The starting design is a nanobody of 113 residues, modelled against an ArsR family transcriptional regulator. Both chains are numbered sequentially, not by an antibody scheme.

Target sequence: MGTEAVADLDLALRALADGNRRSILRSIRSDPQPVGAIAEQLGLSQQTTSHHLGVLRKAGLVTGTREGTRHLFAVDTDGLAAVRSYLDGFWPGKLADLKTAIESNEARDHG

Starting design: EVQLVESGGGVVQPGGSLRLSCVASRITLSGAAVAWYRQTPGNQRDWLATINIRGSTAYADSVKGRFTVSRDNAKNTVYLQMNSLRPEDTALYYCRDYDYDYWGQGTLVTVSS

Modelled complex:
Amino acid sequence: MGTEAVADLDLALRALADGNRRSILRSIRSDPQPVGAIAEQLGLSQQTTSHHLGVLRKAGLVTGTREGTRHLFAVDTDGLAAVRSYLDGFWPGKLADLKTAIESNEARDHG
Amino acid sequence: EVQLVESGGGVVQPGGSLRLSCVASRITLSGAAVAWYRQTPGNQRDWLATINIRGSTAYADSVKGRFTVSRDNAKNTVYLQMNSLRPEDTALYYCRDYDYDYWGQGTLVTVSS
């Protein structure tokens, strides 16, 4: 139960720790793309690109869909959720935003 | 604030050469792919060339053999050497850093007699 959430954080961090994998995510951020187009634009072989997409898929950072004969890859942010949650815990603004919302609601109730 | 600044554009005759530079502040350009794009009015930006984190390069067919992308990590700079320039190369040229998904403001290249 809680162990599964920790494993997802580690997988996502490991997947993001490679510059090529980050470049792949950015190249498909706006539009799904097939492996060949990703490889061409980034100066990678199709084999290397497929390997990286596999790592990203296992981390929940990309999804594949079929469109006719093409396999398209797109960003999936579910694997990033654990990383985002972990990082958000270090920023006082998140706690301050929640605190501000609570205090605004209490002020309206008492005011 | 992260900034990418392109420079080196100008007016050149057909057959001439220019070297564009892309310098970053507050980020390291060696950590991800960096690409050059160009744009003419009313059109989308066209990808031209990429240098990845391992130094491998890729080029669009329209510029292959004429343009060369390179990186100088000590100067945190990526270059685009443009040779055998043609009037159709007239455009606003941008660099893009894939880690921060930042674009520069562009440098204008005009190829005319």
């Amino acid at each position: 139960m809680g162990t599964e959430a920790v494993a997802d954080l580690d997988l996502a961090l490991r997947a993001l720790a490679d510059g090529n994998r980050r470049s792949i995510l950015r190249s498909i951020r706006s539009d799904p793309q097939p492996v060949g187009a990703i490889a061409e634009q980034l100066g990678l072989s199709q084999q290397t690109t497929s390997h990286h997409l596999g790592v990203l898929r296992k981390a929940g950072l990309v999804t594949g869909t079929r469109e006719g004969t093409r396999h398209l890859f797109a960003v999936d942010t579910d694997g990033l959720a654990a990383v985002r949650s972990y990082l958000d815990g270090f920023w006082p603004g998140k706690l301050a935003d929640l605190k501000t919302a609570i205090e605004s609601n209490e002020a309206r109730d008492h005011g | 604030e992260v900034q990418l600044v392109e420079s080196g554009g100008g007016v050149v005759q057909p057959g001439g050469s220019l070297r564009l530079s892309c310098v970053a502040s507050r980020i390291t350009l060696s950590g991800a792919a960096v690409a050059w794009y160009r744009q003419t009015p009313g059109n989308q930006r066209d990808w031209l060339a990429t240098i990845n984190i391992r130094g491998s390069t890729a080029y669009a067919d329209s510029v292959k053999g004429r343009f060369t992308v390179s990186r100088d990590n000590a100067k945190n700079t990526v270059y685009l050497q443009m040779n055998s320039l043609r009037p159709e190369d007239t455009a606003l040229y941008y660099c893009r850093d894939y880690d921060y998904d930042y674009w520069g403001q562009g440098t204008l290249v005009t190829v005319s007699s």

The binder lies across two helical stretches of the target. On the first, the backbones of binder Gly31 and Ala33, in CDR1, hydrogen-bond to target Arg22 and Ser23, while Ile53, in CDR2, rests against target Gly19 and Asn20. On the second, binder Tyr37, Trp47, Thr50 and Asn52 meet target Gln41, Leu42 and the loop residue Gly43. In CDR3, Tyr98 touches both stretches, and Asp99 and Asp101 form salt bridges with target Arg22 and Arg29.

All structures and binding effects here come from computation, not experiment. Each design is compared with its parent, the best design up to that point.

## Design 1: D99N

Q: What does D99N do to the binder's predicted affinity for the target?

A: It lowers it. Binder Asp99 lies against target Arg22 and pairs with its positive charge. Asparagine keeps the close fit and the backbone hydrogen bond to target Arg26, but offers Arg22 a neutral hydrogen bond in place of the salt bridge. The two side chains are nearly the same shape, so the missing charge is the likely cost. The swap is dropped.

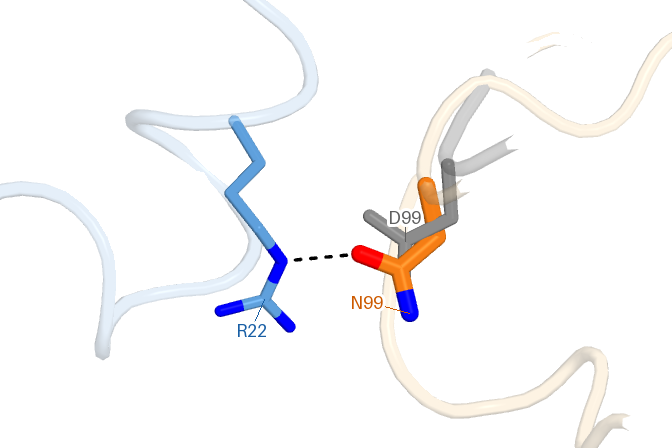
D99N beside target Arg22, with the old side chain in gray, the new one in orange and the target in blue. These views use one predicted model apiece and draw its polar contacts as dashes; the text goes by what most predictions agree on, which may be fewer bonds.

## Design 2: G31S + D99E

Q: Would the G31S + D99E variant bind the target more weakly than the parent, or more strongly?

A: Much more weakly, by prediction. In the parent, both binder positions engage target Arg22, Gly31 through its backbone and Asp99 through its charge. The swaps add a side chain to one and lengthen the other, which may crowd the arginine. The variant has no reliable modelled position, and this design cannot apportion the loss. Neither swap is kept.

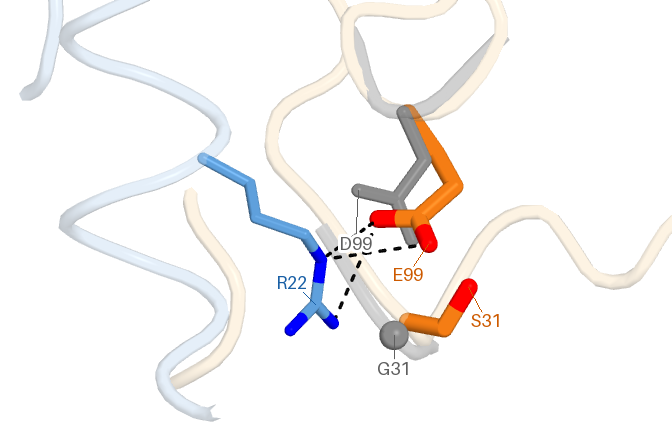
G31S + D99E, shown with target Arg22.

## Design 3: G31L

Q: A colleague thinks the G31L variant binds more poorly than the parent. Is that so?

A: Yes, the prediction agrees. The backbone hydrogen bond from binder position 31 to target Arg22 disappears, and leucine only grazes Arg22 and Gly19. Glycine permits backbone shapes that other residues resist, and CDR1 may need that freedom to reach the arginine. Gly31 stays.

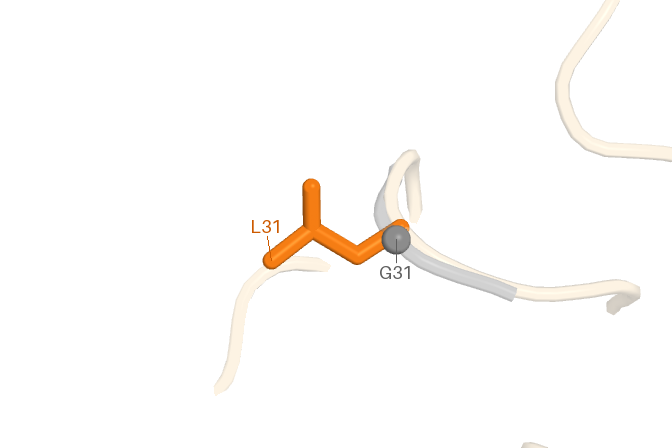
G31L, with no target residue near enough to be drawn.

## Design 4: I53V + S56G

Q: What is the net effect on binding of I53V + S56G?

A: A predicted net gain. Both swaps trim the binder's CDR2. Val53 rests on target Gly19 and Asn20 as isoleucine did, and Gly56, like the serine before it, only brushes target Gly43. These unchanged contacts do not explain the gain. A less bulky, more flexible loop may settle better, but neither swap can be credited alone. This design becomes the parent.

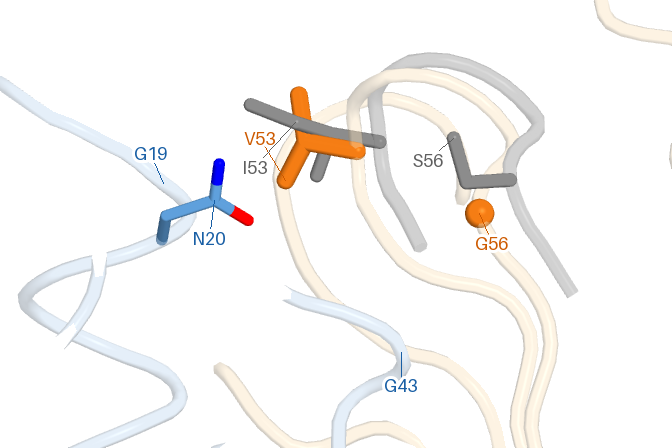
I53V + S56G, shown with target Gly19, Asn20 and Gly43.

## Design 5: V53I + Y98F

Q: How does V53I + Y98F change the binder's expected affinity?

A: It reduces it. The restored Ile53 still meets target Gly19 and Asn20. In CDR3, Phe98 keeps the ring's contacts with target Ser23, Arg26, Ser27 and Leu42, but loses the parent's hydrogen bond to Gln41 and its backbone bond to Arg26. Binder Asp101 also stops resting on Arg26. Removing the tyrosine hydroxyl plausibly loosens CDR3, though the reversal at 53 may contribute. The parent stands.

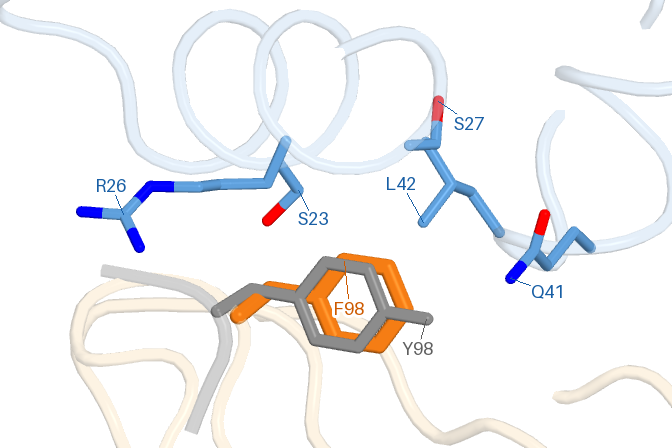
Y98F among target Ser23, Arg26, Ser27, Gln41 and Leu42.

## Design 6: R96P + D101Y

Q: Would R96P + D101Y make binding weaker or stronger?

A: Far weaker, the model suggests. Binder Arg96 sits near target Arg29, so removing its like charge could be useful. Proline, however, constrains the backbone at the base of CDR3, and tyrosine cannot replace the salt bridge from binder Asp101 to Arg29. Either could be responsible, and no dependable bound structure emerges to distinguish them. Both swaps are discarded.

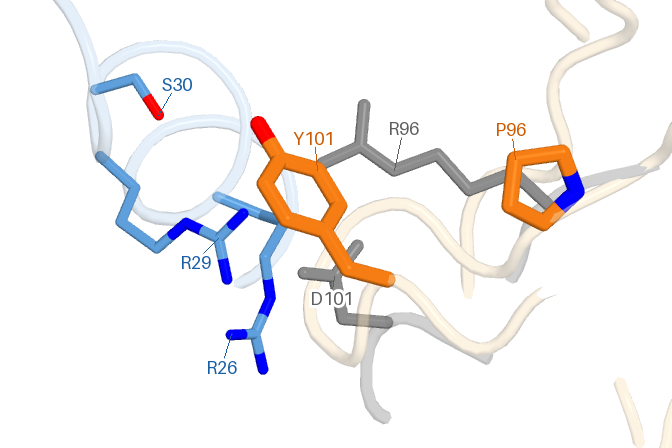
R96P + D101Y laid onto the parent's pose, with target Arg26, Arg29 and Ser30.

## Design 7: A58Y + Y98E

Q: Is it true that the A58Y + Y98E variant binds more poorly than the parent?

A: Yes, and the computed loss is large. Binder Ala58, in CDR2, fits against target Gln41, where tyrosine would need much more room. Glutamate at 98 might seem suited to nearby target Arg26, but it gives up the broad ring that covers that residue and Leu42. The variant cannot be placed with confidence, so both explanations are tentative. The parent is unchanged.

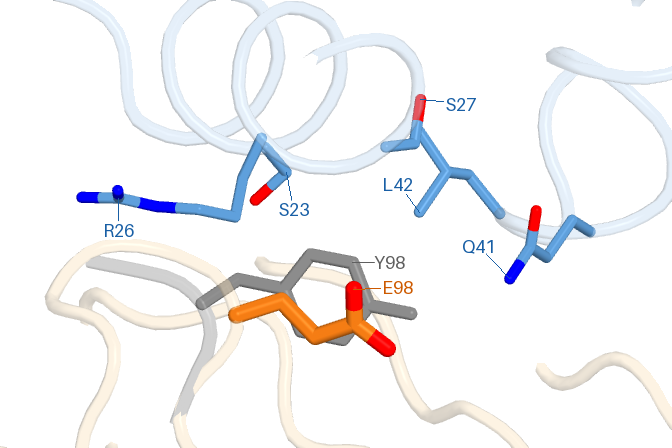
Y98E laid onto the parent's pose, with target Ser23, Arg26, Ser27, Gln41 and Leu42.

## Design 8: G31A + A33L

Q: What is the net effect of altering the parent with G31A + A33L?

A: A large net loss in predicted binding. Binder Gly31 and Ala33 reach target Arg22 and Ser23 with their backbones, which requires a close approach. Larger side chains may hold CDR1 away from the helix. That fits the earlier swaps at 31, but the model finds no convincing placement and leucine's share is unknown. Neither swap carries forward.

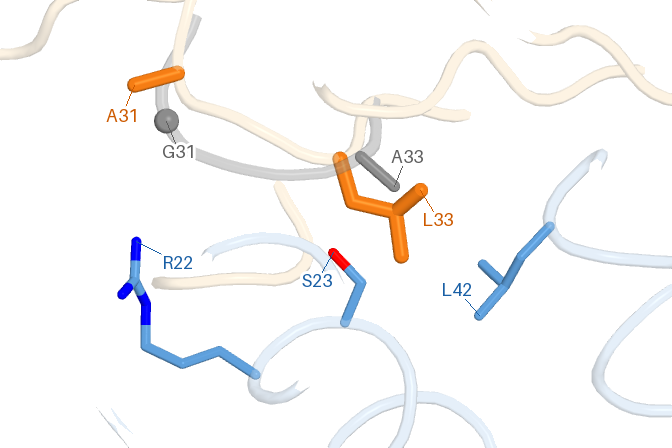
G31A + A33L laid onto the parent's pose, with target Arg22, Ser23 and Leu42.

## Design 9: Y100W

Q: What does Y100W do to the binder's modelled affinity?

A: Nothing meaningful; it holds steady. Binder Tyr100, in CDR3, only skims target Arg26, and tryptophan does the same. Binder Asp101 loses its snug contact with Arg26 without evident cost. Position 100 seems peripheral enough to accept a bigger ring without benefiting from it. The parent keeps its tyrosine.

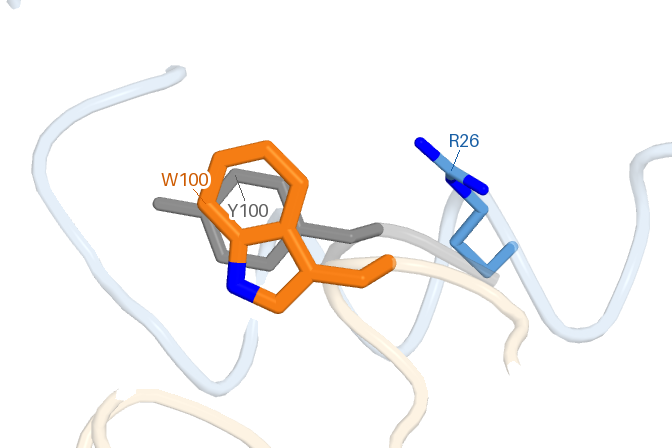
Y100W beside target Arg26.

## Design 10: G56S + D101G

Q: Would the G56S + D101G variant bind more weakly or more strongly than the parent?

A: The prediction is much weaker binding, with no trustworthy bound structure. Glycine at binder position 101 removes the side chain that leans on target Arg26 and pairs with Arg29. Serine at 56, near target Gly43, was compatible with a bound pose in the starting design. Suspicion therefore falls more on losing Asp101, although that change is not tested alone. The parent remains.

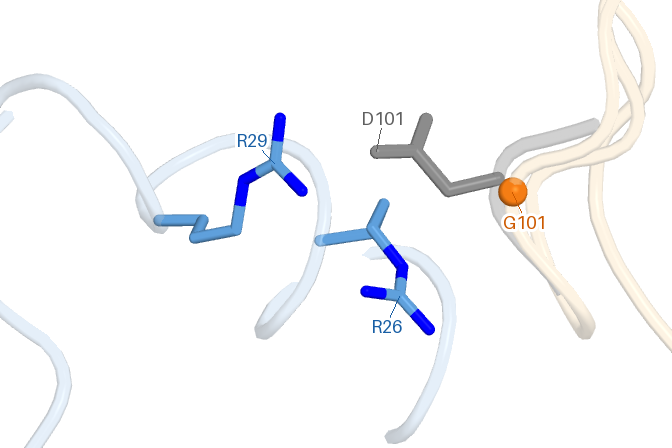
D101G laid onto the parent's pose, with target Arg26 and Arg29.

## Design 11: A58V

Q: My colleague expects the A58V variant to bind more poorly than the parent. Do you agree?

A: Yes, so does the model. Binder Ala58 sits against target Gln41, whereas valine meets Gly43 instead. The binder's framework Trp47 also loses contact with Gln41, and its Asp101 no longer rests on target Arg26. A branched side chain seems to nudge the binder out of its seat. Ala58 is retained.

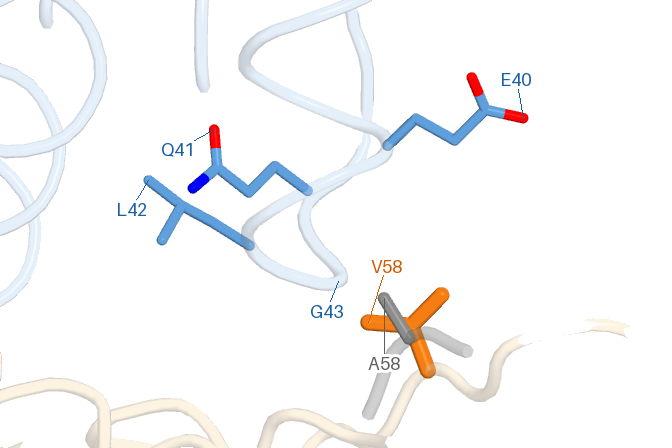
A58V near target Glu40, Gln41, Leu42 and Gly43.

## Design 12: D99E

Q: What is the net effect on binding of D99E alone?

A: A net loss, as computed. Binder Glu99 keeps the close contact and salt bridge with target Arg22 and the backbone bond to Arg26. Binder Arg96 even moves away from the like charge of target Arg29. The contacts thus leave the loss unexplained, though a longer, more flexible side chain may be costlier to hold in place. The loss is milder than in design 2, hinting that G31S contributed there, although the parents differ. Asp99 stays.

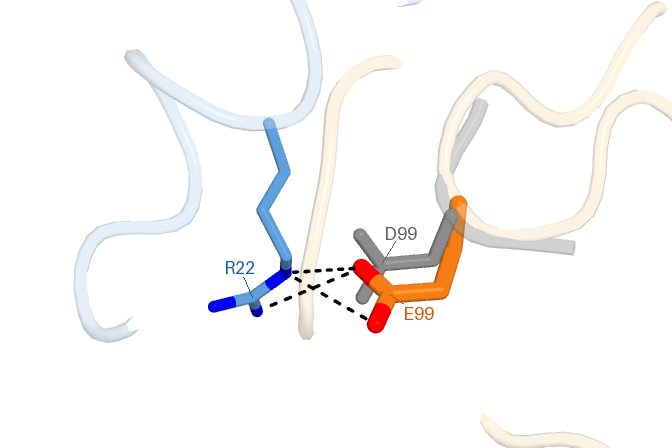
D99E beside target Arg22.

## Design 13: N52S

Q: What happens to predicted affinity with N52S?

A: It falls. Binder Asn52, in CDR2, hydrogen-bonds to the backbone of target Leu42 and Gly43, where the helix gives way to a loop. Serine makes only glancing contact with them and with Asn20 and Leu44, and binder Val53 slips off Asn20. Serine is polar too, but probably too short to replace the amide. The swap is set aside.

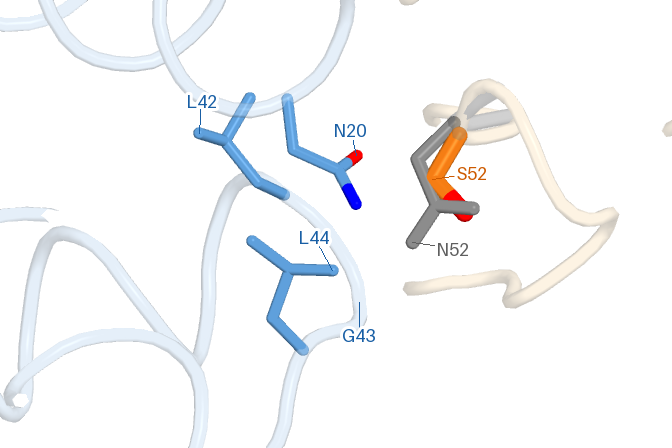
N52S near target Asn20, Leu42, Gly43 and Leu44.

## Design 14: Y98S

Q: Would Y98S weaken binding or strengthen it?

A: It is expected to weaken it greatly. Binder Tyr98 spans target Ser23, Arg26, Ser27 and Leu42, while serine offers a hydroxyl with little surface or reach. No credible pose remains. Since the design carrying phenylalanine kept its pose and those carrying glutamate or serine did not, the ring appears central to the interface. Tyr98 is kept.

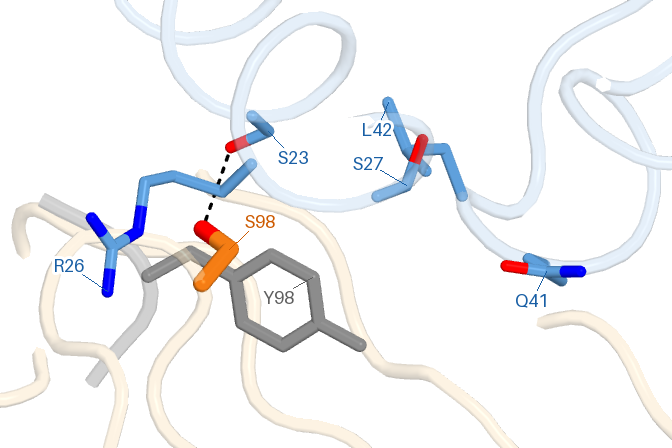
Y98S laid onto the parent's pose, with target Ser23, Arg26, Ser27, Gln41 and Leu42.

## Design 15: A32T + D99S

Q: Is my colleague right that the A32T + D99S variant binds more poorly than the parent?

A: Yes, far more poorly according to the prediction. Binder Ala32 lightly touches target Gly19 and Ser23, and threonine adds bulk to this closely set part of CDR1. Serine at 99 gives up the salt bridge to target Arg22, a plausible cost after design 1. The variant's position is uncertain and the effects cannot be separated. Both swaps are dropped.

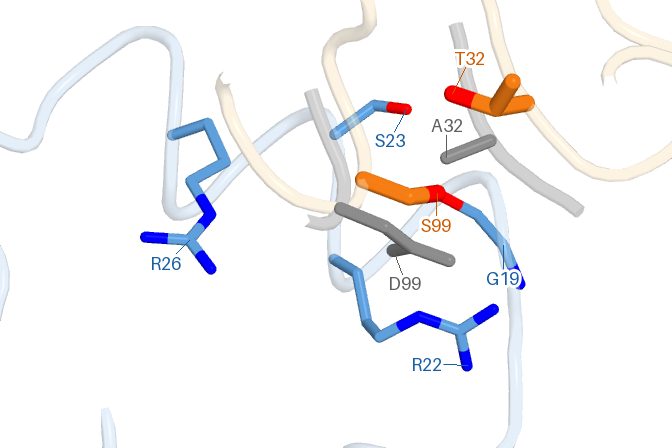
A32T + D99S laid onto the parent's pose, with target Gly19, Arg22, Ser23 and Arg26.

## Design 16: R54D

Q: What is the net effect on binding when the parent takes R54D?

A: A net gain is predicted. Binder Arg54, in CDR2, hardly reaches target Asn20, whereas the shorter aspartate hydrogen-bonds to it. Binder Val53 gives up its contact with Asn20 but stays on Gly19. The new bond probably helps, and a negative charge may also suit this arginine-rich face of the target. The swap is kept.

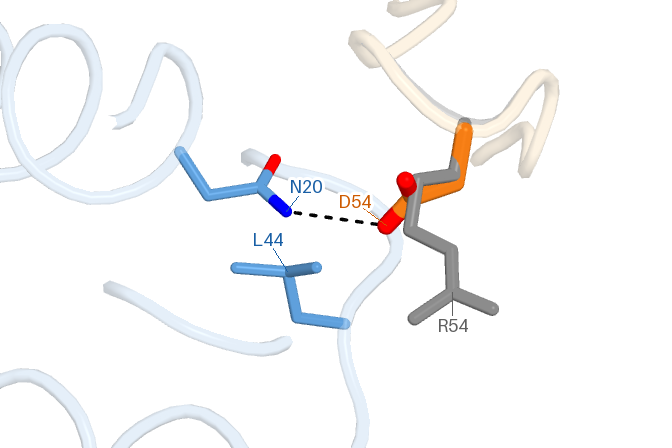
R54D near target Asn20 and Leu44.

## What the target wants

The best design overall is design 16, which carries I53V + R54D + S56G. Its predicted binding is far better than the start's, with moderate confidence in the modelled interface.

Final design: EVQLVESGGGVVQPGGSLRLSCVASRITLSGAAVAWYRQTPGNQRDWLATINVDGGTAYADSVKGRFTVSRDNAKNTVYLQMNSLRPEDTALYYCRDYDYDYWGQGTLVTVSS

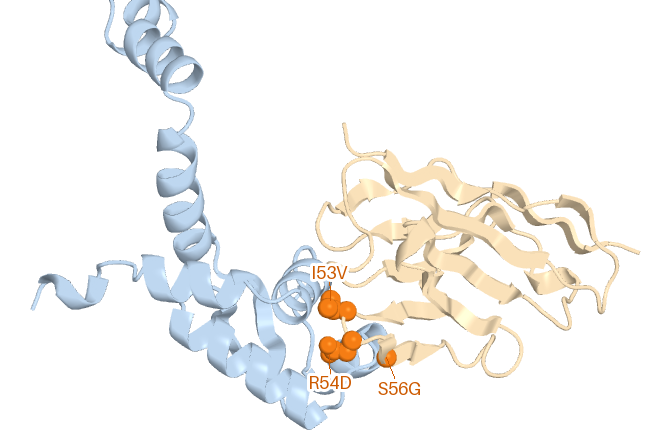
The whole final complex, with the target in pale blue, the binder in pale orange and the side chains that differ from the start as orange spheres.

The predictions favor a CDR3 with an aromatic ring at 98, preferably tyrosine, lying across target Ser23, Arg26, Ser27 and Leu42. They favor aspartate at 99, facing target Arg22, over both a neutral mimic and a longer acid. Aspartate at 101, facing target Arg29, also looks valuable, though it was changed only in paired swaps. Position 100 accepts tyrosine or tryptophan.

In CDR2, the predictions favor asparagine at 52 for the target backbone at Leu42 and Gly43, aspartate at 54 for target Asn20, and a small alanine at 58. Valine at 53 and glycine at 56 are supported as a pair. In CDR1, they favor glycine at 31 and, less certainly, alanines at 32 and 33, letting the backbone approach target Arg22 and Ser23.

The changes to avoid, by these predictions, are adding bulk in CDR1 or at 58, shortening Asn52, removing the ring at 98 and neutralizing the CDR3 acids that face the target's arginines.